The target is a methyltransferase type 11 domain-containing protein from an unclassified Streptomyces, and the sequence may cover just one domain of it. The binder is a nanobody, numbered sequentially along its chain.

Target: MTDQFDQLAADWDTTRATGRDDPLCDAIARGGPLPAGPCLELGSGTGLFTPLLAAAFPTVISLDLSERMLRQAAGRSPRRVRADASRLPFPDASVAAVAAIDMLLFPTETARVLAPEGVLLWINQLGEDGPLYLPADDVAAALPGSWQATEAAAGWGSWAILRRT

Starting nanobody: QVQLVESGGGLVQAGGSLRLSCAASGFTYPIYMAAWYRQAPGKEREWVAAITMKSGRTKYADSVKGRFTISRDNAKNTVYLQMNSLKPEDTAVYYCYVLSLDSYWGQGTQVTVSA

Predicted starting complex, target first:
Amino acid sequence: MTDQFDQLAADWDTTRATGRDDPLCDAIARGGPLPAGPCLELGSGTGLFTPLLAAAFPTVISLDLSERMLRQAAGRSPRRVRADASRLPFPDASVAAVAAIDMLLFPTETARVLAPEGVLLWINQLGEDGPLYLPADDVAAALPGSWQATEAAAGWGSWAILRRT
Amino acid sequence: QVQLVESGGGLVQAGGSLRLSCAASGFTYPIYMAAWYRQAPGKEREWVAAITMKSGRTKYADSVKGRFTISRDNAKNTVYLQMNSLKPEDTAVYYCYVLSLDSYWGQGTQVTVSA
Repeated sequence: MTDQFDQLAADWDTTRATGRDDPLCDAIARGGPLPAGPCLELGSGTGLFTPLLAAAFPTVISLDLSERMLRQAAGRSPRRVRADASRLPFPDASVAAVAAIDMLLFPTETARVLAPEGVLLWINQLGEDGPLYLPADDVAAALPGSWQATEAAAGWGSWAILRRT
Repeated sequence: QVQLVESGGGLVQAGGSLRLSCAASGFTYPIYMAAWYRQAPGKEREWVAAITMKSGRTKYADSVKGRFTISRDNAKNTVYLQMNSLKPEDTAVYYCYVLSLDSYWGQGTQVTVSA
């Protein structure tokens, strides 16, 4: 019998079964106003979080290096781009938000593509217990220009929303 | 090459105890979190307990709080579920879950609690 559980990446959400406590959900609910416009989701994988972002932004564009992951995300993320986040295929100041959920920070490209009122959503689903954690102050310091973070803990993780000052 | 091997299931009388183990091998990235799920016949799979591997934070479904304890041994890359005061309602196939670079599931181990 082939193991059918490999396609159950959404079971991560079930393990975290309190939607209000999820770091991304909490960021959207308590993180302050979000700009209208396109959101760029970096390292989207199978698109597990894309529907949550789509509730907050009119357009979500998912990026991943893995063609296989983007194909698996088809039911969740209709706008998918295979791209290297260190060289984003978007013009300067062209997106309202960048979402990095358990993802590497790409400071120069993130700041470049964000509109002046644009925001970075920096999400660590398991906080310091998870992959690729950076404190919000380190993220703000790494971004070109001057940035301020609104941040909180939620569930087992943390979120920060970074805005230019 | 990644393997999750569950053990410790079996038949036990109500009020008894069992300890489930999940031994992880072949992982090239850290395991960040582990969990146990269960599925009774004719029911949807339900979450039981979870633990973060680094700091050891734990969380339990209401139906098992005070009776079950999740733990881990990072040196052995192994996760445990100590199940005490077992009830017939705990009868299910128990599945190990780990989160690393991706999600991974064990094949399941049967727990049967007789009245």

The site combines helical residues, including A17, T18 and R20, with loops bearing W12 to T14, D102, Q125 to L132 and W156. In the starting design, CDR1 rests on target W12, G130 and P131, CDR2 meets D129 and W156, and the framework contacts the N-terminal region. All structures and effects on binding described here are plausible estimates from a structure prediction model, and none has been measured.

## Variant 1: T58L

T58L, in CDR2, is predicted to diminish binding. Both threonine and leucine only graze target W156. The nanobody shifts on the target, but the local contacts do not explain the loss.

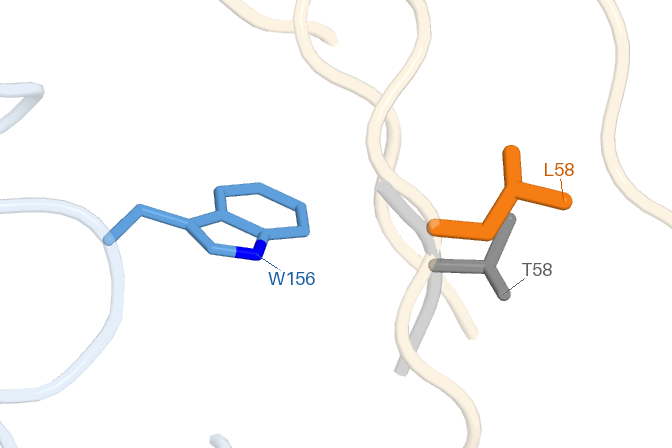
Binder mutation T58L beside target W156, with the old side chain gray, the new one orange and target residues blue. The close-ups each come from a single predicted structure, whose polar contacts are dashed; some don't hold up in repeat predictions, and the text doesn't count them.

## Variant 2: L99Y

With L99Y in CDR3, the nanobody is predicted to bind more tightly, and this becomes the best design so far. Leucine only brushes target L126, whereas tyrosine packs against L126 and R20 and hydrogen-bonds to target D102. A larger ring with a polar tip appears to suit this mix of nonpolar and charged residues. As the pose adjusts, binder M33, Y37 and W47 gain contacts with target R20, T14 and A17, respectively, while binder W105 leaves target F5.

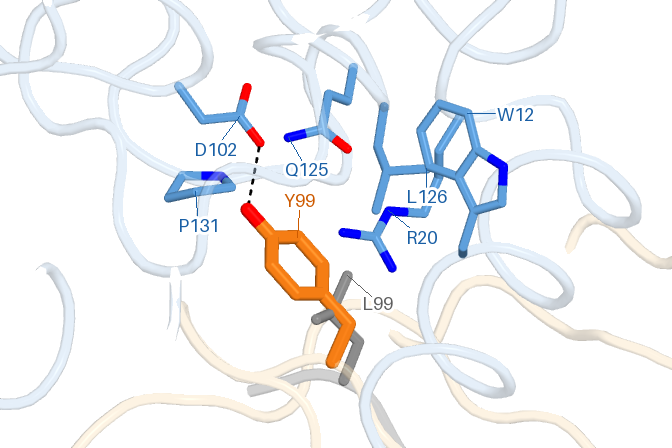
Binder mutation L99Y among target R20, D102 and L126.

## Variant 3: I51M and S55K

The CDR2 pair I51M and S55K leaves predicted binding about the same and is not retained. Position 51 has little contact with target W156 either way. Lysine at 55 keeps the backbone hydrogen bond to target D129 but replaces serine's side-chain bond with packing and a salt bridge to target E128. The exchange may be roughly even, since exposed salt bridges often add little in water.

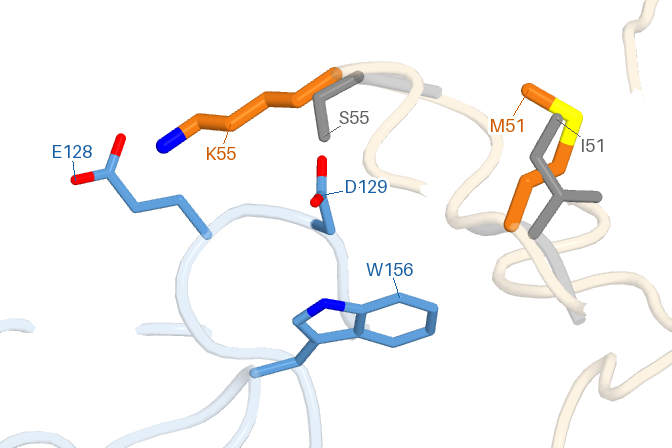
Binder mutations S55K and I51M with target E128, D129 and W156.

## Variant 4: Y32F and Y99L

Combining Y32F in CDR1 with the reversion Y99L is predicted to diminish binding. Phenylalanine covers target G130 and P131 as tyrosine does. Leucine at 99, however, gives up the packing on target R20 and L126 and the bond to target D102, while binder M33 and Y97 also lose contact with R20. Given variant 2, the reversion is the likelier cause.

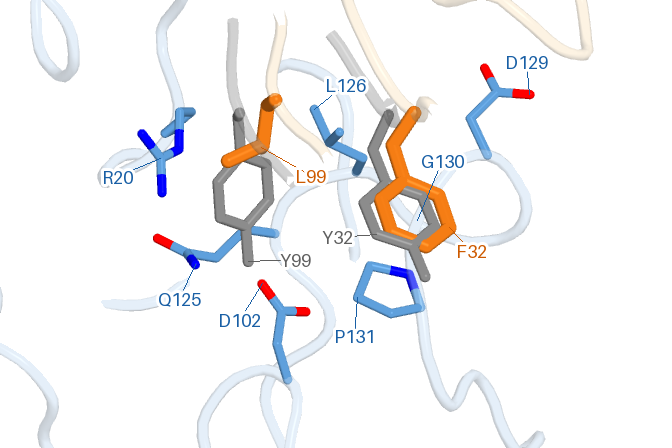
Binder mutations Y32F and Y99L with target R20, D102, L126, G130 and P131.

## Variant 5: S55R, T58V and K59Y

A variant carrying S55R, T58V and K59Y in CDR2 is predicted to bind more weakly. Arginine forms salt bridges with target E128 and D129, but valine loses the marginal contact with target W156. Tyrosine at 59 still packs on W156, without lysine's hydrogen bond to the target T18 backbone. The pose moves, and binder Y37 loses its bonds to target T14. No single mutation can be blamed, but the added salt bridges evidently do not compensate.

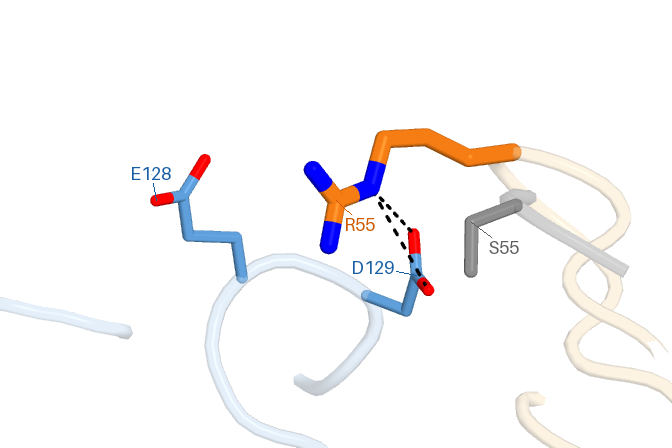
Binder mutation S55R beside target E128 and D129.

## Variant 6: Y32I, T58S and Y99F

Together, Y32I, T58S and Y99F are predicted to diminish binding sharply. The model cannot place this nanobody reliably, so its contacts are unknown. Phenylalanine lacks the hydroxyl with which Y99 bonds to target D102, and branched isoleucine may fit target G130 and P131 poorly. Either could contribute, as could the change at 58.

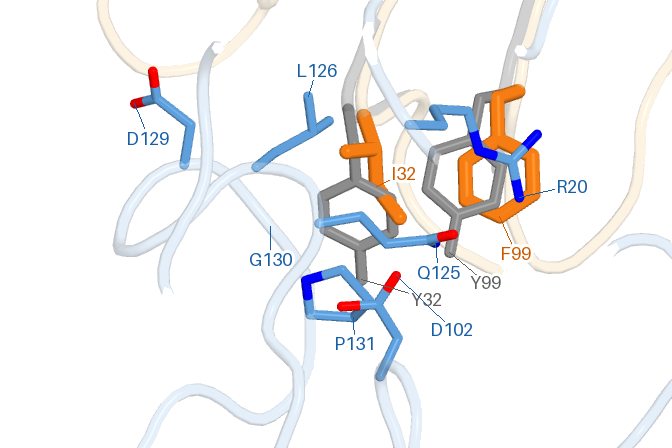
Binder mutations Y32I and Y99F with target R20, D102, L126, G130 and P131.

## Variant 7: P30R and S103D

P30R in CDR1 and S103D in CDR3 are predicted to boost binding, and both are carried forward. Position 30 has no persistent target contact before or after. Serine at 103 only skims target D11, whereas aspartate packs on target T15 and forms a salt bridge with R20. Some contacts elsewhere are exchanged, with binder W105 gaining target T14 and binder M33 leaving R20. The charge pairing is a plausible source of the gain, although neither mutation is tested alone.

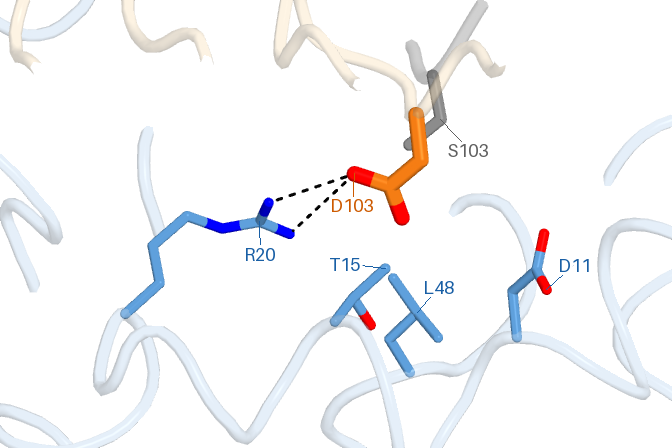
Binder mutation S103D with target D11, T15 and R20.

## Variant 8: R57V

The CDR2 mutation R57V yields a nanobody predicted to bind more weakly. Arginine forms a salt bridge with target D129, hydrogen-bonds to the backbones of target L126 and W156, and packs on W156. Valine retains only the packing. The pose also shifts, and binder S55 loses its backbone bond to D129, suggesting that the long, charged side chain anchors CDR2.

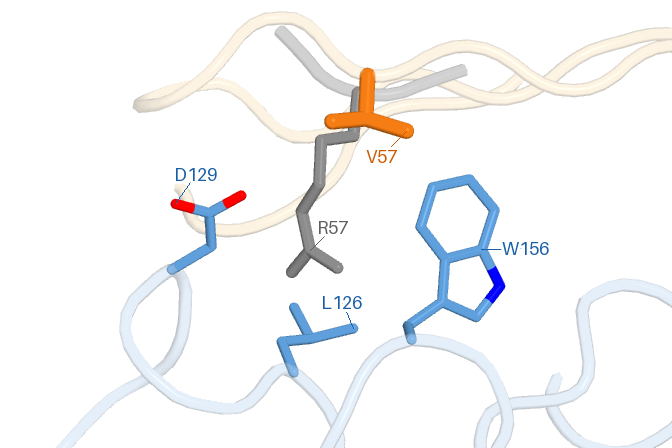
Binder mutation R57V with target L126, D129 and W156.

## Variant 9: M33L

Predicted binding is essentially unchanged by M33L in CDR1, and the mutation is set aside. Both side chains pack on target L126 and W156, with leucine touching R20 in place of T18. Either hydrophobic residue seems adequate for this patch.

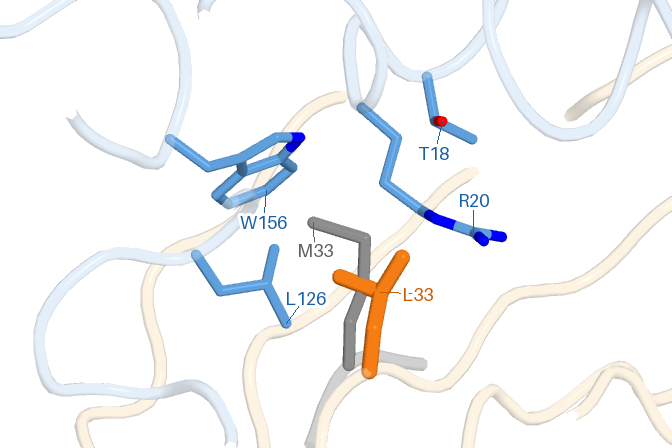
Binder mutation M33L with target T18, R20, L126 and W156.

## Variant 10: Y32L

Y32L makes little difference to predicted binding, so the best design so far stands. Leucine preserves the packing on target G130 and P131, which implies that a ring is not essential here. Binder R30 gains hydrogen bonds to the backbones of target D129 and G130, while binder Y99 loses its bond to target D102. These and other exchanges may cancel out.

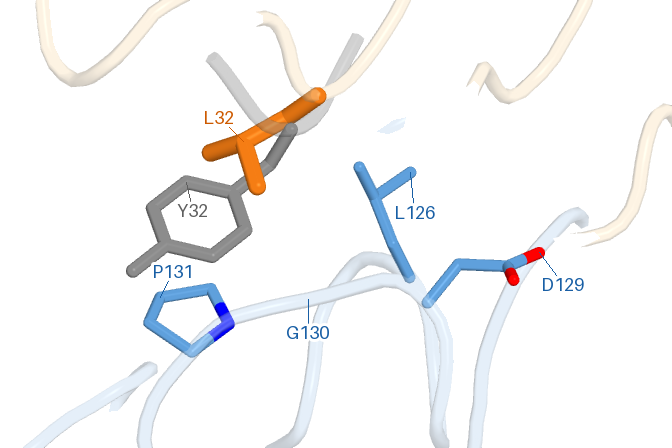
Binder mutation Y32L beside target G130 and P131.

## Variant 11: S55A and D102G

With S55A in CDR2 and D102G in CDR3, the nanobody is predicted to bind about as tightly as before, and neither is kept. Alanine retains the backbone hydrogen bond to target D129 but loses the side-chain bond. Glycine removes the packing of binder D102 on target M69. Both lost contacts appear dispensable.

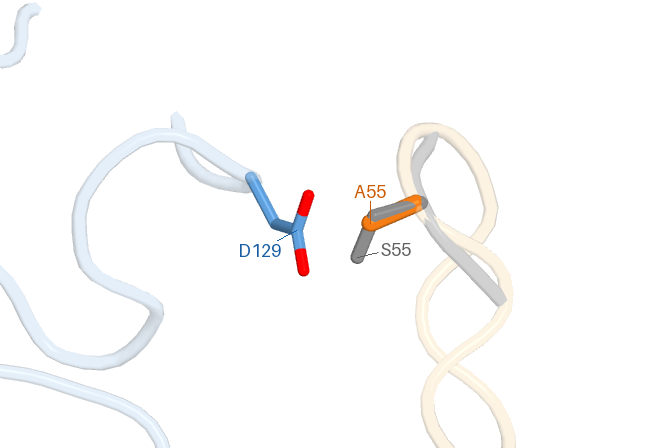
Binder mutation S55A beside target D129.

## Variant 12: M33T and Y99E

The combination of M33T and Y99E is predicted to bind much more weakly. Threonine hydrogen-bonds to target R20 and still touches L126, but no longer reaches T18 or W156. Glutamate forms a salt bridge with R20 while abandoning tyrosine's packing and its bond to target D102. In the shifted pose, binder Y97 loses its bond to R20 and binder L101 leaves target P131. Polar contacts with R20 seem a poor substitute for nonpolar packing, and glutamate may also be repelled by target D102.

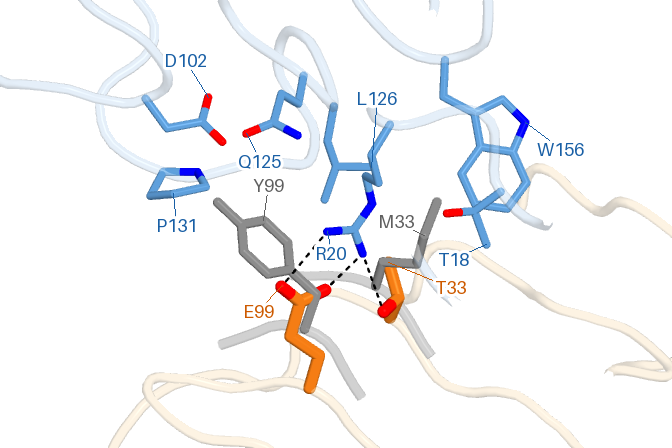
Binder mutations Y99E and M33T with target R20, D102, L126 and W156.

## Variant 13: Y32F, M33L and L101F

Y32F, M33L and the CDR3 mutation L101F are together predicted to boost binding, giving a new best design so far. F32 stays on target G130 and P131, and L33 trades target T18 for R20 while keeping L126 and W156. F101 extends leucine's contact with P131 to include target L132. The pose shifts, binder R30 bonds to the backbones of target D129 and G130, and binder Y37 moves from target T14 to the D13 backbone. M33L alone has little effect, so the broader packing of F101 is an attractive explanation, though it is not isolated.

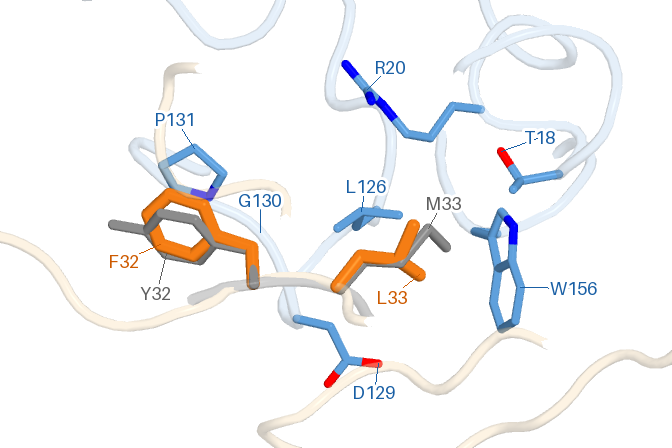
Binder mutations M33L and Y32F with target R20, L126, G130, P131 and W156.

## Variant 14: R57F and K59M

Introducing R57F and K59M in CDR2 is predicted to diminish binding severely, and no dependable pose emerges. Both original residues pack on target W156, and both replacements remove a positive charge. Phenylalanine cannot reproduce arginine's salt bridge to target D129 or its bonds to the target backbone. This agrees with variant 8, although K59M may add to the loss.

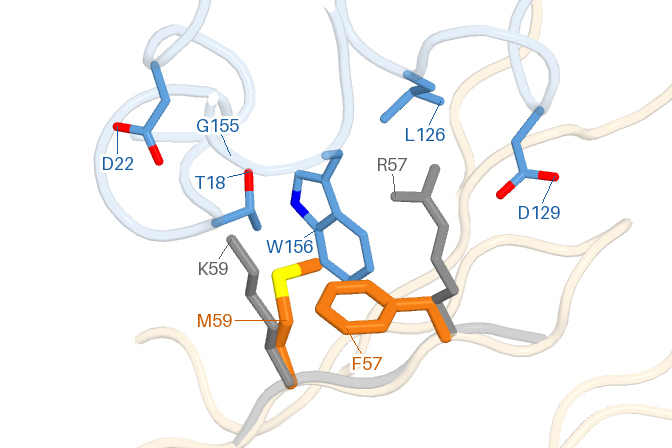
Binder mutations R57F and K59M, laid onto the earlier design's pose, with target L126, D129 and W156.

## Variant 15: Y99L, F101L and D102N

With Y99L, F101L and D102N in CDR3, the nanobody is predicted to bind far more weakly. Leucine at 99 still packs on target R20 but loses L126 and the bond to target D102. Leucine at 101 has no lasting target contact, leaving P131 and L132, and the pose shifts. Binder position 102 has only slight contact with target M69 either way, so removal of the two rings probably accounts for most of the decline.

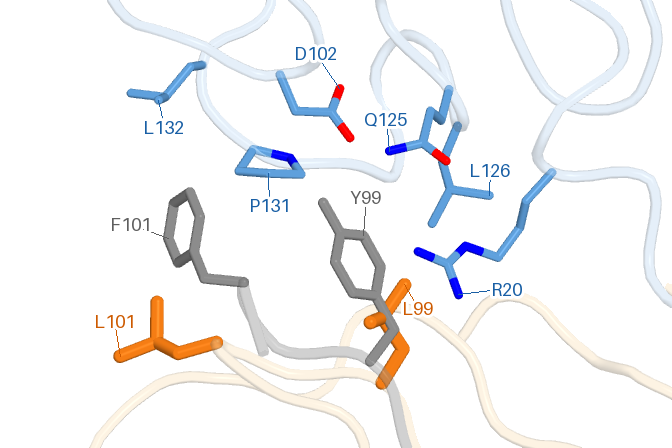
Binder mutations Y99L and F101L with target R20, D102, L126, P131 and L132.

## Variant 16: F32I and A50Y

F32I, paired with A50Y in CDR2, is predicted to diminish binding greatly. The placement of the nanobody is too uncertain to assign contacts. Alanine at 50 lies against target W156, where tyrosine may be too bulky. Isoleucine replaces the ring on target G130 and P131 and also appears in variant 6, but it is never tested alone.

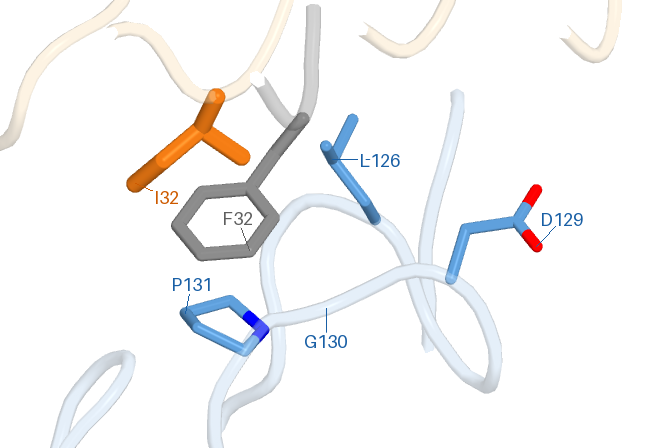
Binder mutation F32I beside target G130 and P131.

## Variant 17: F32L and Y97F

The variant with F32L and the CDR3 mutation Y97F is predicted to bind more weakly and is not adopted. Leucine still packs on target G130 and P131. Phenylalanine at 97 keeps its contact with target T14 but cannot hydrogen-bond to R20. Binder F101 also leaves target L132, and binder Y37 loses its bond to the target D13 backbone. Because leucine at 32 is tolerated in variant 10, the missing hydroxyl is the more likely cause.

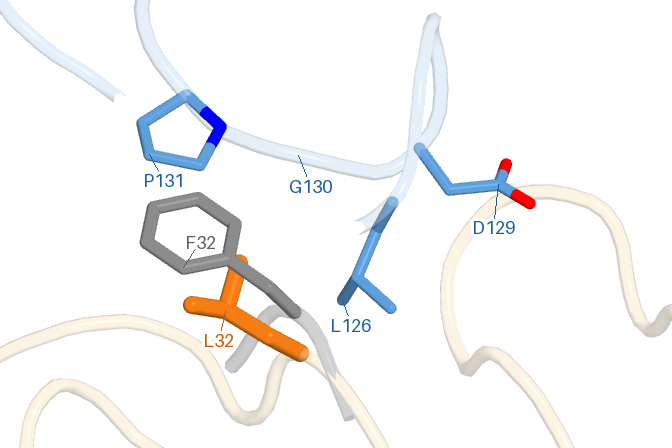
Binder mutation F32L beside target G130 and P131.

## The best design and what the target favors

Variant 13 is the best design overall, carrying P30R, Y32F, M33L, L99Y, L101F and S103D. It is predicted to bind far more tightly than the starting nanobody, with a confidently modelled interface.

Final nanobody: QVQLVESGGGLVQAGGSLRLSCAASGFTYRIFLAAWYRQAPGKEREWVAAITMKSGRTKYADSVKGRFTISRDNAKNTVYLQMNSLKPEDTAVYYCYVYSFDDYWGQGTQVTVSA

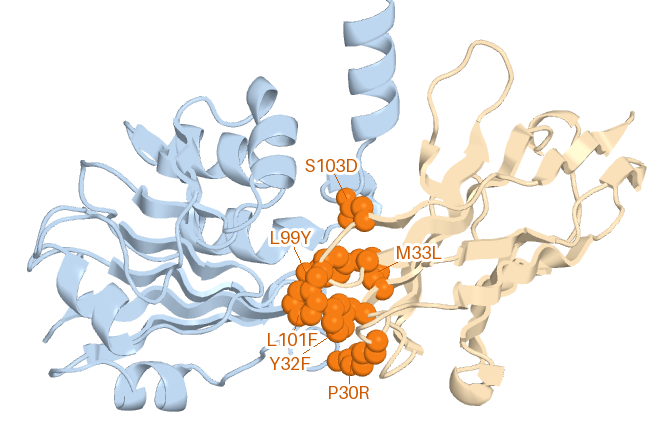
The final complex, with the target pale blue, the binder pale orange and side chains that differ from the start shown as orange spheres.

The predictions favor a binder that combines nonpolar packing with well-placed polar groups. The clearest preferences are tyrosine at 99, which packs on target R20 and L126 and bonds to target D102, and arginine at 57, which links target D129 to the backbones of L126 and W156. Evidence from combined mutations also supports tyrosine at 97 and aspartate at 103 to engage target R20, and phenylalanine at 101 to cover target P131 and L132. Methionine or leucine suits position 33, against target L126 and W156. Tyrosine, phenylalanine or leucine at 32 can cover target G130 and P131.

The predictions argue against uncharged replacements at 57, loss of the tyrosine at 99 and leucine at 58. Less certainly, they disfavor isoleucine at 32, a small polar residue at 33 and bulk at 50. Extra positive charge at 55 shows no predicted benefit, and new salt bridges do not appear to make up for lost packing.